Mutating a minibinder against a bacterial coiled-coil protein

The target is a coiled coil domain-containing protein from Gammaproteobacteria, or possibly one domain of it.

Target sequence: MRVNDKELYQQKYQAQLDGVQADVDKLKARAQSAKADAQIDLNKLVDDLEHQLKTASAKLTELSHAGEGAFDTMKKGVETSWESLKNSVHDAVGKFKDQGLK

Starting binder, 88 residues: SEREDFREFIRLTREAGRQFRAYRRLRRRMRESGGSPEEQLELALIKMKILDITFDLMLFAKERFGPDSPYYKVASRMYERALRLLNS

Folding the sequences together gives this model.
């Protein structure tokens, strides 16, 4: 893998994590005005996403320190955590659509 | 082949365009609704997809057409736009 490509992947992953963190922060603020049952569901989702964000961020930090030989392996670890985040968000859309949460 | 590479570039560019339009439509709807939790999550998914597609397009163009090609320059601008969406 070229050095330039390594930096491009790191930039992408950092932007993705920053974007999801911002979206989670907005969701947390929205939960404060939700009905009691919806608030419980939204807070549970926020807690889960923040935990997964912490895990992904730790793996990205490891990637930023990885030598050439470890980069591809650690890149796969970051991508696995990212897919888990995407799946959690996707499942939440379906759940909240069915419940009509506001 | 070079023909296959061009077709793949067009495919990715068209898909990115569809997602940018979906983003704009959802943002417009959210102005009317106030941005429900469902809509916020849907928006997050669209932004993720736009970034993935434009990143893949940029790397594809760099590898197949070269970093000085007009294809790479176009793809890079789309990726930069996607980065700005994540920050909005």
């Amino acid at each position: 893998m070229r050095v330039n490509d390594k930096e491009l992947y790191q930039q992408k992953y950092q932007a993705q994590l920053d974007g999801v963190q911002a979206d989670v922060d907005k969701l947390k603020a929205r939960a404060q005005s939700a009905k009691a049952d919806a608030q419980i569901d939204l807070n549970k989702l926020v807690d889960d996403l923040e935990h997964q964000l912490k895990t992904a961020s730790a793996k990205l930090t490891e990637l930023s320190h990885a030598g050439e030989g470890a980069f591809d392996t650690m890149k796969k670890g970051v991508e696995t955590s990212w897919e888990s985040l995407k799946n959690s968000v996707h499942d939440a859309v379906g759940k909240f659509k069915d419940q009509g949460l506001k | 082949s070079e023909r296959e590479d061009f077709r793949e570039f067009i495919r990715l560019t068209r898909e990115a365009g569809r997602q940018f339009r979906a983003y704009r439509r959802l943002r417009r709807r959210m102005r009317e609704s106030g941005g429900s939790p469902e809509e916020q999550l849907e928006l997050a998914l669209i932004k993720m997809k736009i970034l993935d597609i434009t990143f893949d397009l940029m790397l594809f163009a760099k590898e197949r057409f070269g970093p000085d090609s007009p294809y790479y320059k176009v793809a890079s601008r789309m990726y930069e736009r996607a980065l700005r969406l994540l920050n909005s």

The site is mostly helical and draws on two stretches of the target, roughly Asn4 to Leu45 and Trp82 to Lys97. It mixes nonpolar side chains with polar and charged ones. The binder meets it mainly with helix 2, assisted by the preceding loop and helix 3.

All structures here are computer models, and every effect on binding is predicted from them, not measured. Each mutant is compared with the parent, the best design so far. Mutations always refer to the binder.

1. What does F55L/R81E do, with a smaller side chain in helix 2 and a charge reversal in helix 3? Result: The pair is expected to hurt badly. In the parent, binder Phe55 rests against target Leu8, Tyr9 and Lys12, while binder Arg81 has no consistent partner on the target. The mutant cannot be placed reliably. Losing the broad aromatic ring is a plausible cause, but the charge reversal could also contribute.

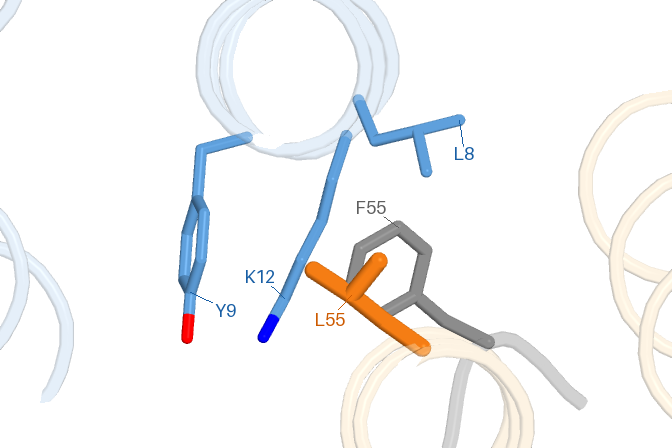
F55L beside target Leu8, Tyr9 and Lys12, with the old side chain gray, the new one orange and the target's residues blue. Dashes in these pictures mark polar contacts in a single prediction; the text goes by what most predictions agree on, which may be fewer bonds.

2. How does G35A/Y79S, in the loop and helix 3, compare? Result: It ranks far worse. The parent's Gly35 backbone hydrogen-bonds to target Arg30, and its Tyr79 hydrogen-bonds to target Gln11. No trustworthy binding arrangement emerges for the mutant. Alanine permits fewer backbone shapes than glycine, and serine lacks tyrosine's reach, so either mutation could be responsible.

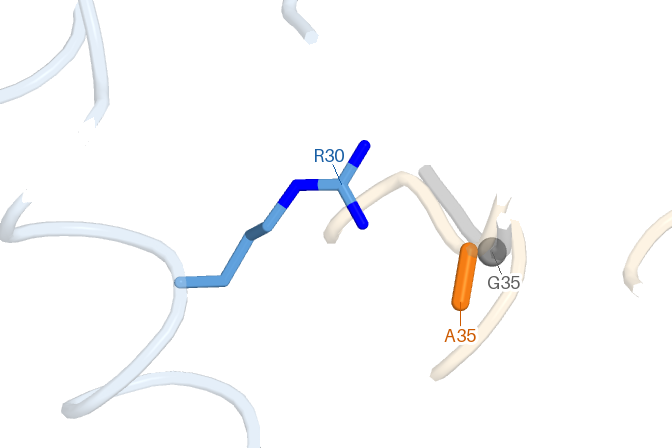
G35A near target Arg30, with the mutant laid onto the parent's pose.

3. What happens with S36Q, a longer polar side chain in the loop? Result: The predicted effect is neutral. Binder Ser36 only grazes target Arg30 and Leu101, and glutamine likewise just brushes Arg30. The extra length apparently finds little to hold.

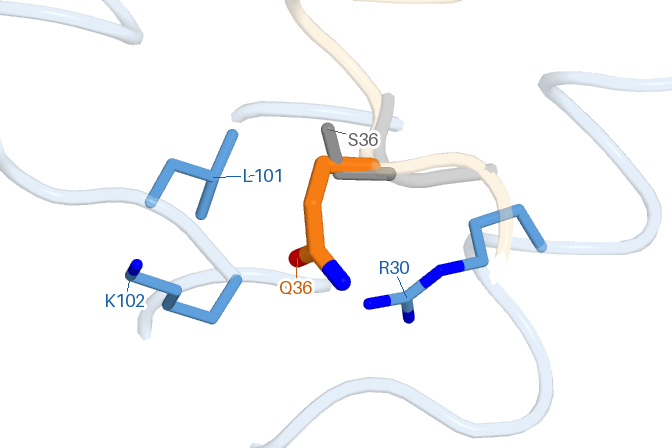
S36Q with target Arg30, Leu101 and Lys102.

4. What about Y79F, which removes a hydroxyl from helix 3? Result: The predicted effect is strongly negative. The hydrogen bond to target Gln11 disappears, and the ring lies against target Lys12 instead. New packing elsewhere, including binder Pro37 on target Phe96 and binder Leu51 on target Ala15, does not compensate. Phenylalanine and the earlier serine both lack a hydroxyl at the tip of a ring, which suggests that this feature matters.

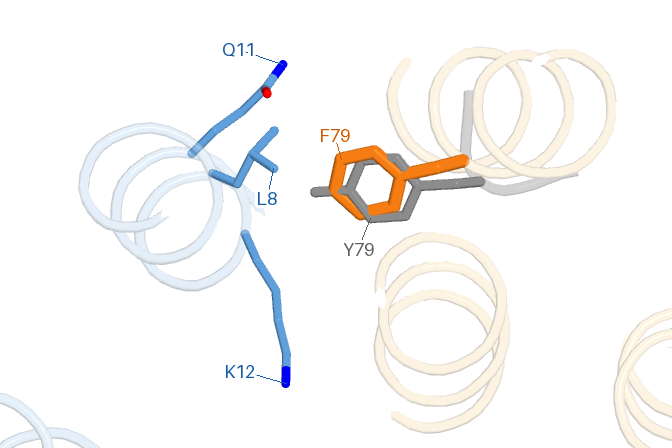
Y79F with target Leu8, Gln11 and Lys12.

5. How does P37I fare at the start of helix 2? Result: It is expected to help. Binder Pro37 packs against target Arg30, Leu42 and Lys102. Isoleucine keeps these neighbors and also reaches target Phe96. Its branched hydrocarbon side chain probably fills the space between the leucine and the aromatic ring more fully than proline does. P37I is carried forward in the new parent.

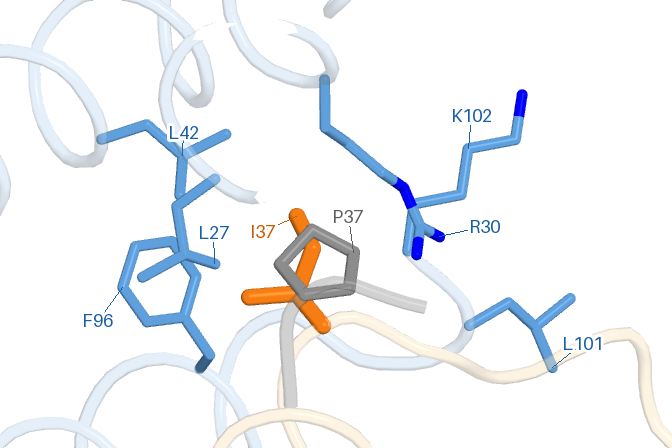
P37I among target Leu27, Arg30, Leu42, Phe96, Leu101 and Lys102.

6. What follows from Q40E, which adds a negative charge to helix 2? Result: The mutant ranks level with the parent. Binder Gln40 already hydrogen-bonds to target Arg30, and glutamate turns this into a salt bridge. The attraction may be offset by the cost of drawing a charged group away from water.

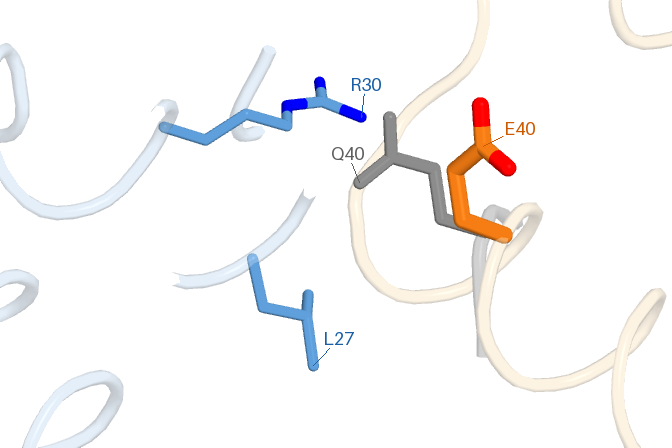
Q40E with target Leu27 and Arg30.

7. What does L59Q, a polar replacement late in helix 2, do? Result: It is expected to hurt. Binder Leu59 sits against target Tyr9, whereas glutamine only skims target Asp5, Leu8 and Tyr9. The tyrosine ring seems to prefer a nonpolar neighbor. Binder Met48 picks up target Val20 and Leu85, without making up the loss.

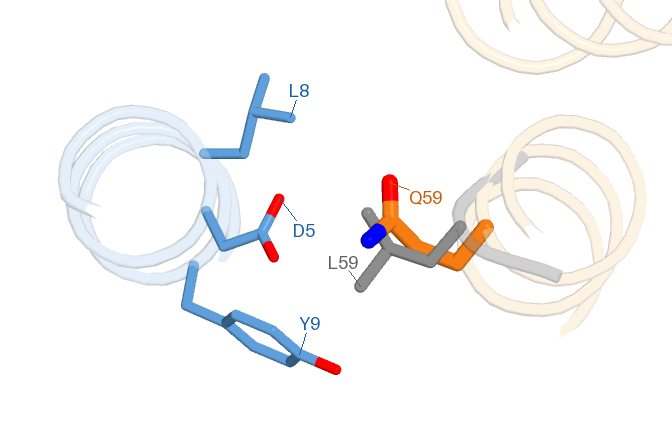
L59Q with target Asp5, Leu8 and Tyr9.

8. Where does E42V/K62N rank, with two charges removed from helix 2? Result: It ranks much worse. Binder Val42 still touches target Val93, as the glutamate did. Binder Asn62, shorter than lysine and uncharged, gives up the salt bridge to target Asp5 and contacts target Met1. Binder Leu59 also leaves target Tyr9. This points to a loosened helix end, although valine's weak preference for helices could share the blame.

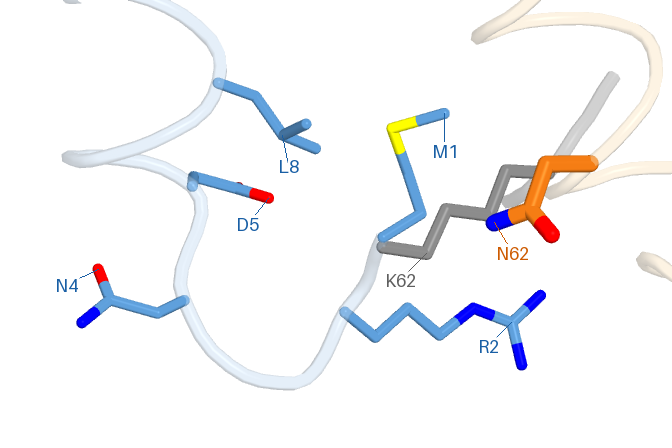
K62N with target Met1, Arg2, Asn4, Asp5 and Leu8.

9. What comes of L41I/L86R, in helices 2 and 3? Result: The pair is expected to make little difference. Binder Ile41 retains target Leu27, Ala92, Val93 and Phe96, but loses target Leu45 and Val89. Binder Arg86 keeps the leucine's contact with target Ala15 and extends to Gly19. Nearby, binder Glu38 gains hydrogen bonds to the backbone of target Gly94 and Phe96, while binder Glu42 leaves Val93. Gains and losses may cancel.

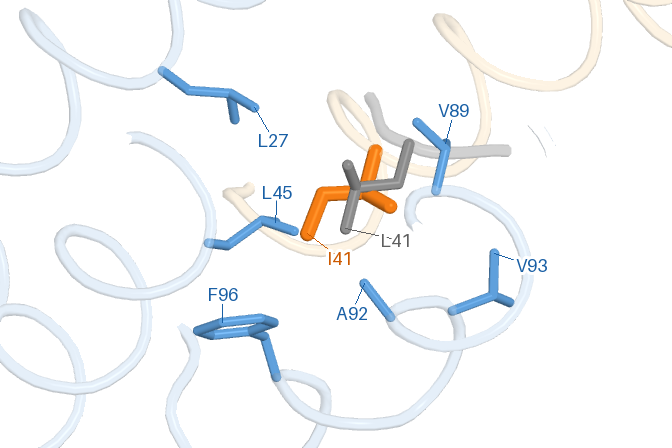
L41I among target Leu27, Leu45, Val89, Ala92, Val93 and Phe96.

10. How does Q40D/L45F do, placing an acid and an aromatic ring in helix 2? Result: It ranks about the same. Binder Asp40 forms a salt bridge with target Arg30, as glutamate did. Binder Phe45 keeps target His90 but trades Val89 for Lys86, and binder Leu41 also loses Val89. The larger ring appears to rearrange the packing, with no net gain for the pair.

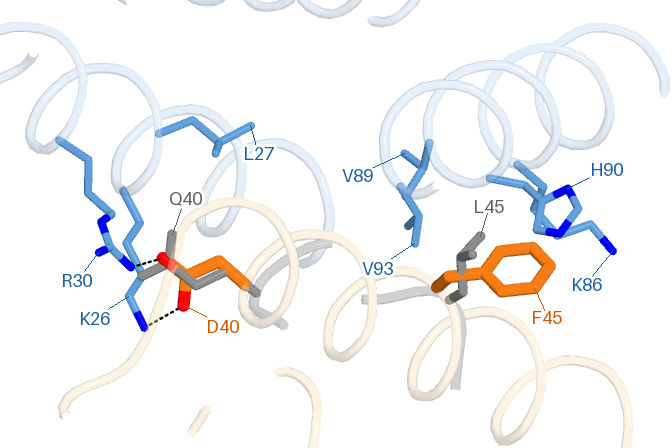
L45F and Q40D with target Lys26, Leu27, Arg30, Lys86, Val89, His90 and Val93.

11. What is the effect of L41P/L86F, in helices 2 and 3? Result: The predicted effect is large and negative. Binder Pro41 holds on to target Leu27 and Val93 but loses target Leu45, Val89, Ala92 and Phe96. Binder Phe86 shifts from target Ala15 to Gln16 and Gly19. Proline covers less of the hydrophobic patch and cannot donate a helical backbone hydrogen bond, making it the likelier cause, though it is not tested alone.

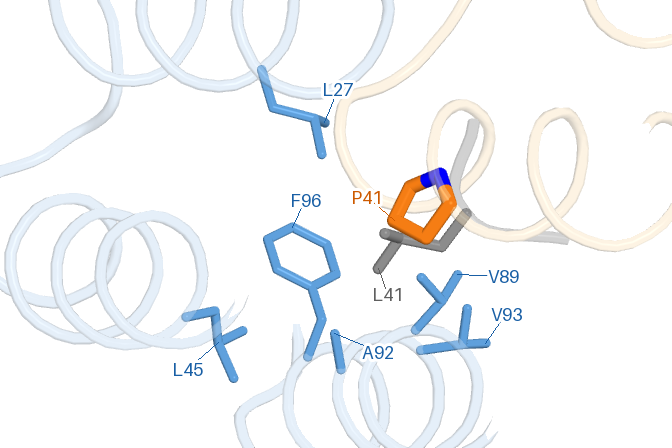
L41P among target Leu27, Leu45, Val89, Ala92, Val93 and Phe96.

12. What does E38A do by shortening a side chain early in helix 2? Result: The ranking is essentially unchanged. Binder Glu38 lies against target Lys97 without forming a salt bridge. Alanine preserves that contact and adds target Phe96, so the acidic group seems dispensable.

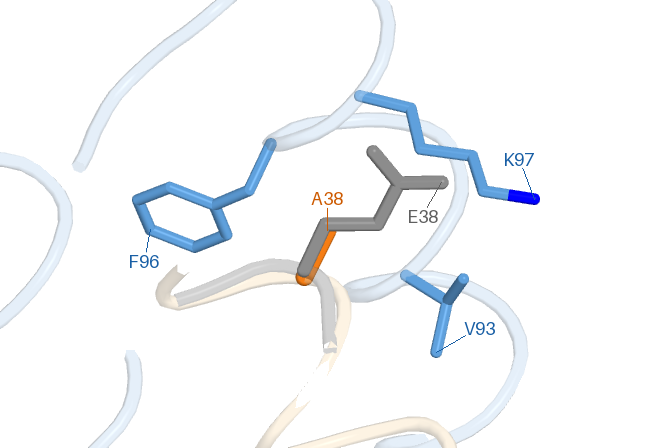
E38A with target Val93, Phe96 and Lys97.

13. How does A44L/L51V compare, enlarging one helix 2 side chain and shrinking another? Result: The predicted effect is roughly nil. Binder Leu44 presses against target Asp23 and Val89, which alanine only brushed, and binder Val51 keeps the contact with target Gln16. Binder Met48 gains target Val20 and Leu85, but binder Leu41 loses Val89 and Val93. Packing seems to be redistributed more than improved.

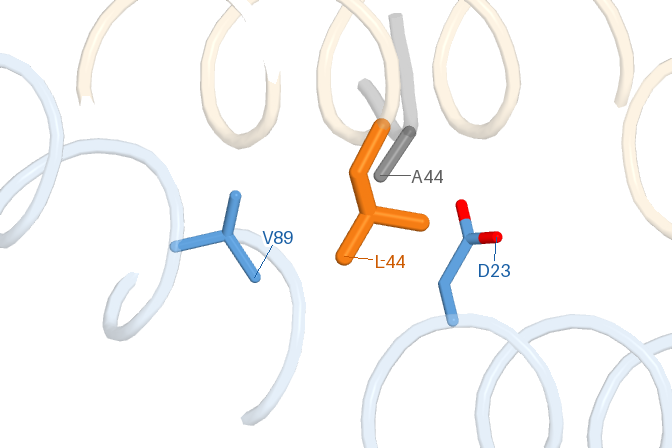
A44L with target Asp23 and Val89.

14. What happens with A44Y/F55W, which enlarges two side chains in helix 2? Result: It is expected to hurt severely. The parent has a small Ala44 near target Asp23 and Val89, and Phe55 against target Leu8, Tyr9 and Lys12. The mutant's placement is too uncertain to read contacts from. Either bulky ring might crowd the interface. Both mutants that replace Phe55 rank poorly, but each carries another mutation.

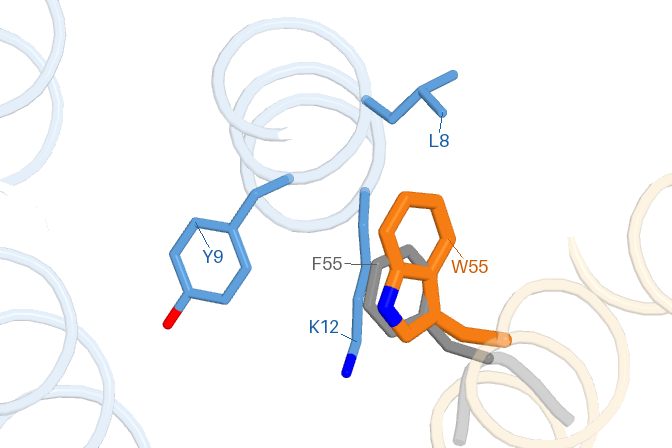
F55W with target Leu8, Tyr9 and Lys12.

15. What does L51V/L86R do, combining mutations seen earlier with other partners? Result: It ranks better. Binder Val51 touches target Lys12 as well as Gln16. Binder Arg86 leaves target Ala15, lies along Gln16 and Gly19, hydrogen-bonds to Gln16 and forms a salt bridge with Asp23. A long, positive side chain suits this polar surface. The backbone of binder Met48 also hydrogen-bonds to target Gln16, while binder Leu41 loses target Val89. Each mutation previously appeared in a neutral pair, so neither can take sole credit; the smaller valine may let the arginine settle differently. Both join P37I in the new parent.

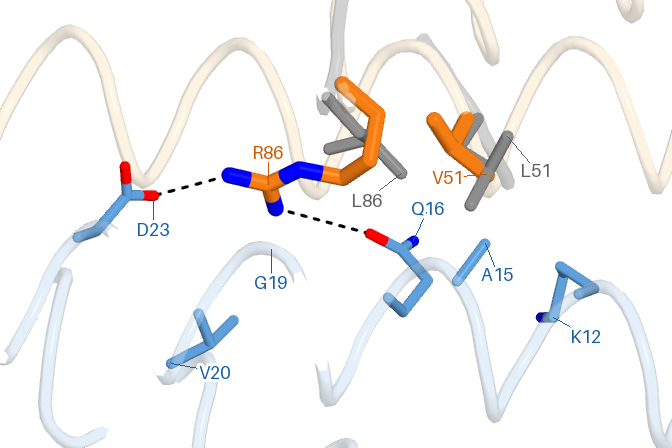
L86R and L51V with target Lys12, Ala15, Gln16, Gly19, Val20 and Asp23.

16. Where does M58K, a new positive charge in helix 2, rank? Result: It is on a par with the parent. Binder Met58 scarcely reaches target Leu8. Lysine packs against it, presumably through its hydrocarbon stem, but gains no charged partner.

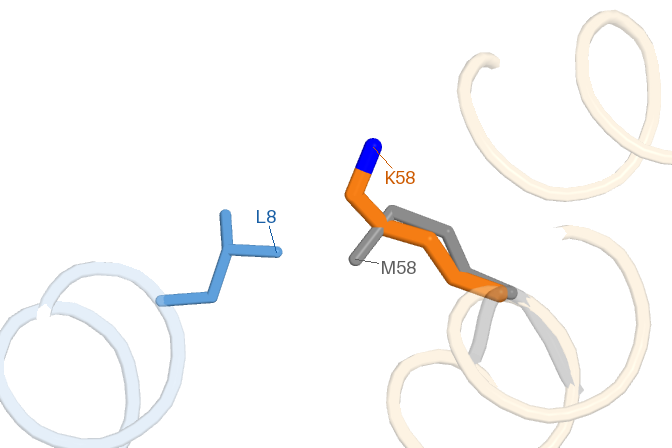
M58K beside target Leu8.

17. How does E38A fare in the current parent? Result: It is expected neither to help nor to hurt. Binder Ala38 again keeps target Lys97 and adds Phe96. The same outcome in two parents suggests a tolerant position, and Glu38 stays.

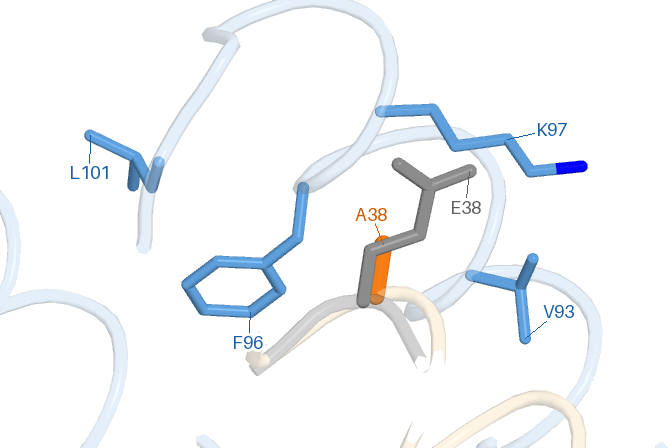
E38A with target Val93, Phe96, Lys97 and Leu101.

The best design is mutant 15, which carries P37I/L51V/L86R and ranks far better than the starting binder in predicted binding.

Final sequence: SEREDFREFIRLTREAGRQFRAYRRLRRRMRESGGSIEEQLELALIKMKIVDITFDLMLFAKERFGPDSPYYKVASRMYERALRLRNS

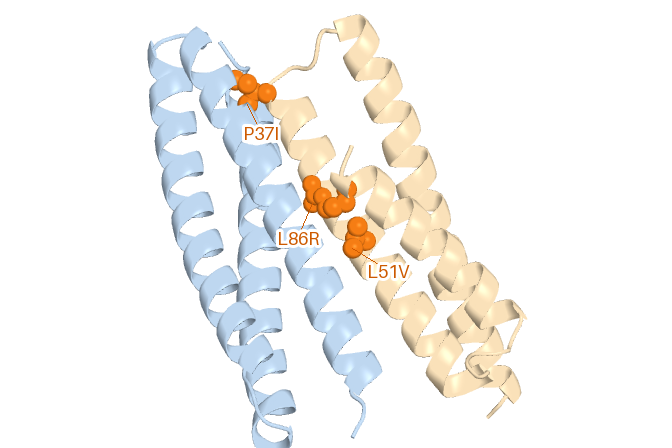
The whole final complex, with the target pale blue, the binder pale orange and the side chains that differ from the start as orange spheres.

What does this target want from a binder? The predictions favor nonpolar side chains along helix 2. Binder Ile37 and Leu41 cover the patch formed by target Leu27, Leu42, Leu45, Ala92 and Phe96. Binder Met48 fits among target Val20, Trp82, Leu85 and Val89, and binder Phe55 and Leu59 lie against target Tyr9.

Around this packing, the predictions favor well-placed polar groups. Binder Arg86, accompanied by Val51, reaches target Gln16 and Asp23. The retained salt bridges join binder Lys47 to target Asp23, binder Asp52 to target Lys12 and Lys86, and binder Lys62 to target Asp5, though Lys47 and Asp52 are never varied. The predictions also favor tyrosine at binder position 79. In the final model it packs on target Lys12, without the Gln11 hydrogen bond, so that bond may not fully explain the preference.

The clearest things to avoid are removing the hydroxyl from binder Tyr79 and placing glutamine at binder position 59. Paired mutations also argue, less directly, against proline at binder position 41, tyrosine at 44, and replacing Gly35, Phe55 or Lys62. Binder positions 36, 38, 40 and 58 accept the replacements tried with no predicted gain, so an added contact or salt bridge does not by itself make a better design.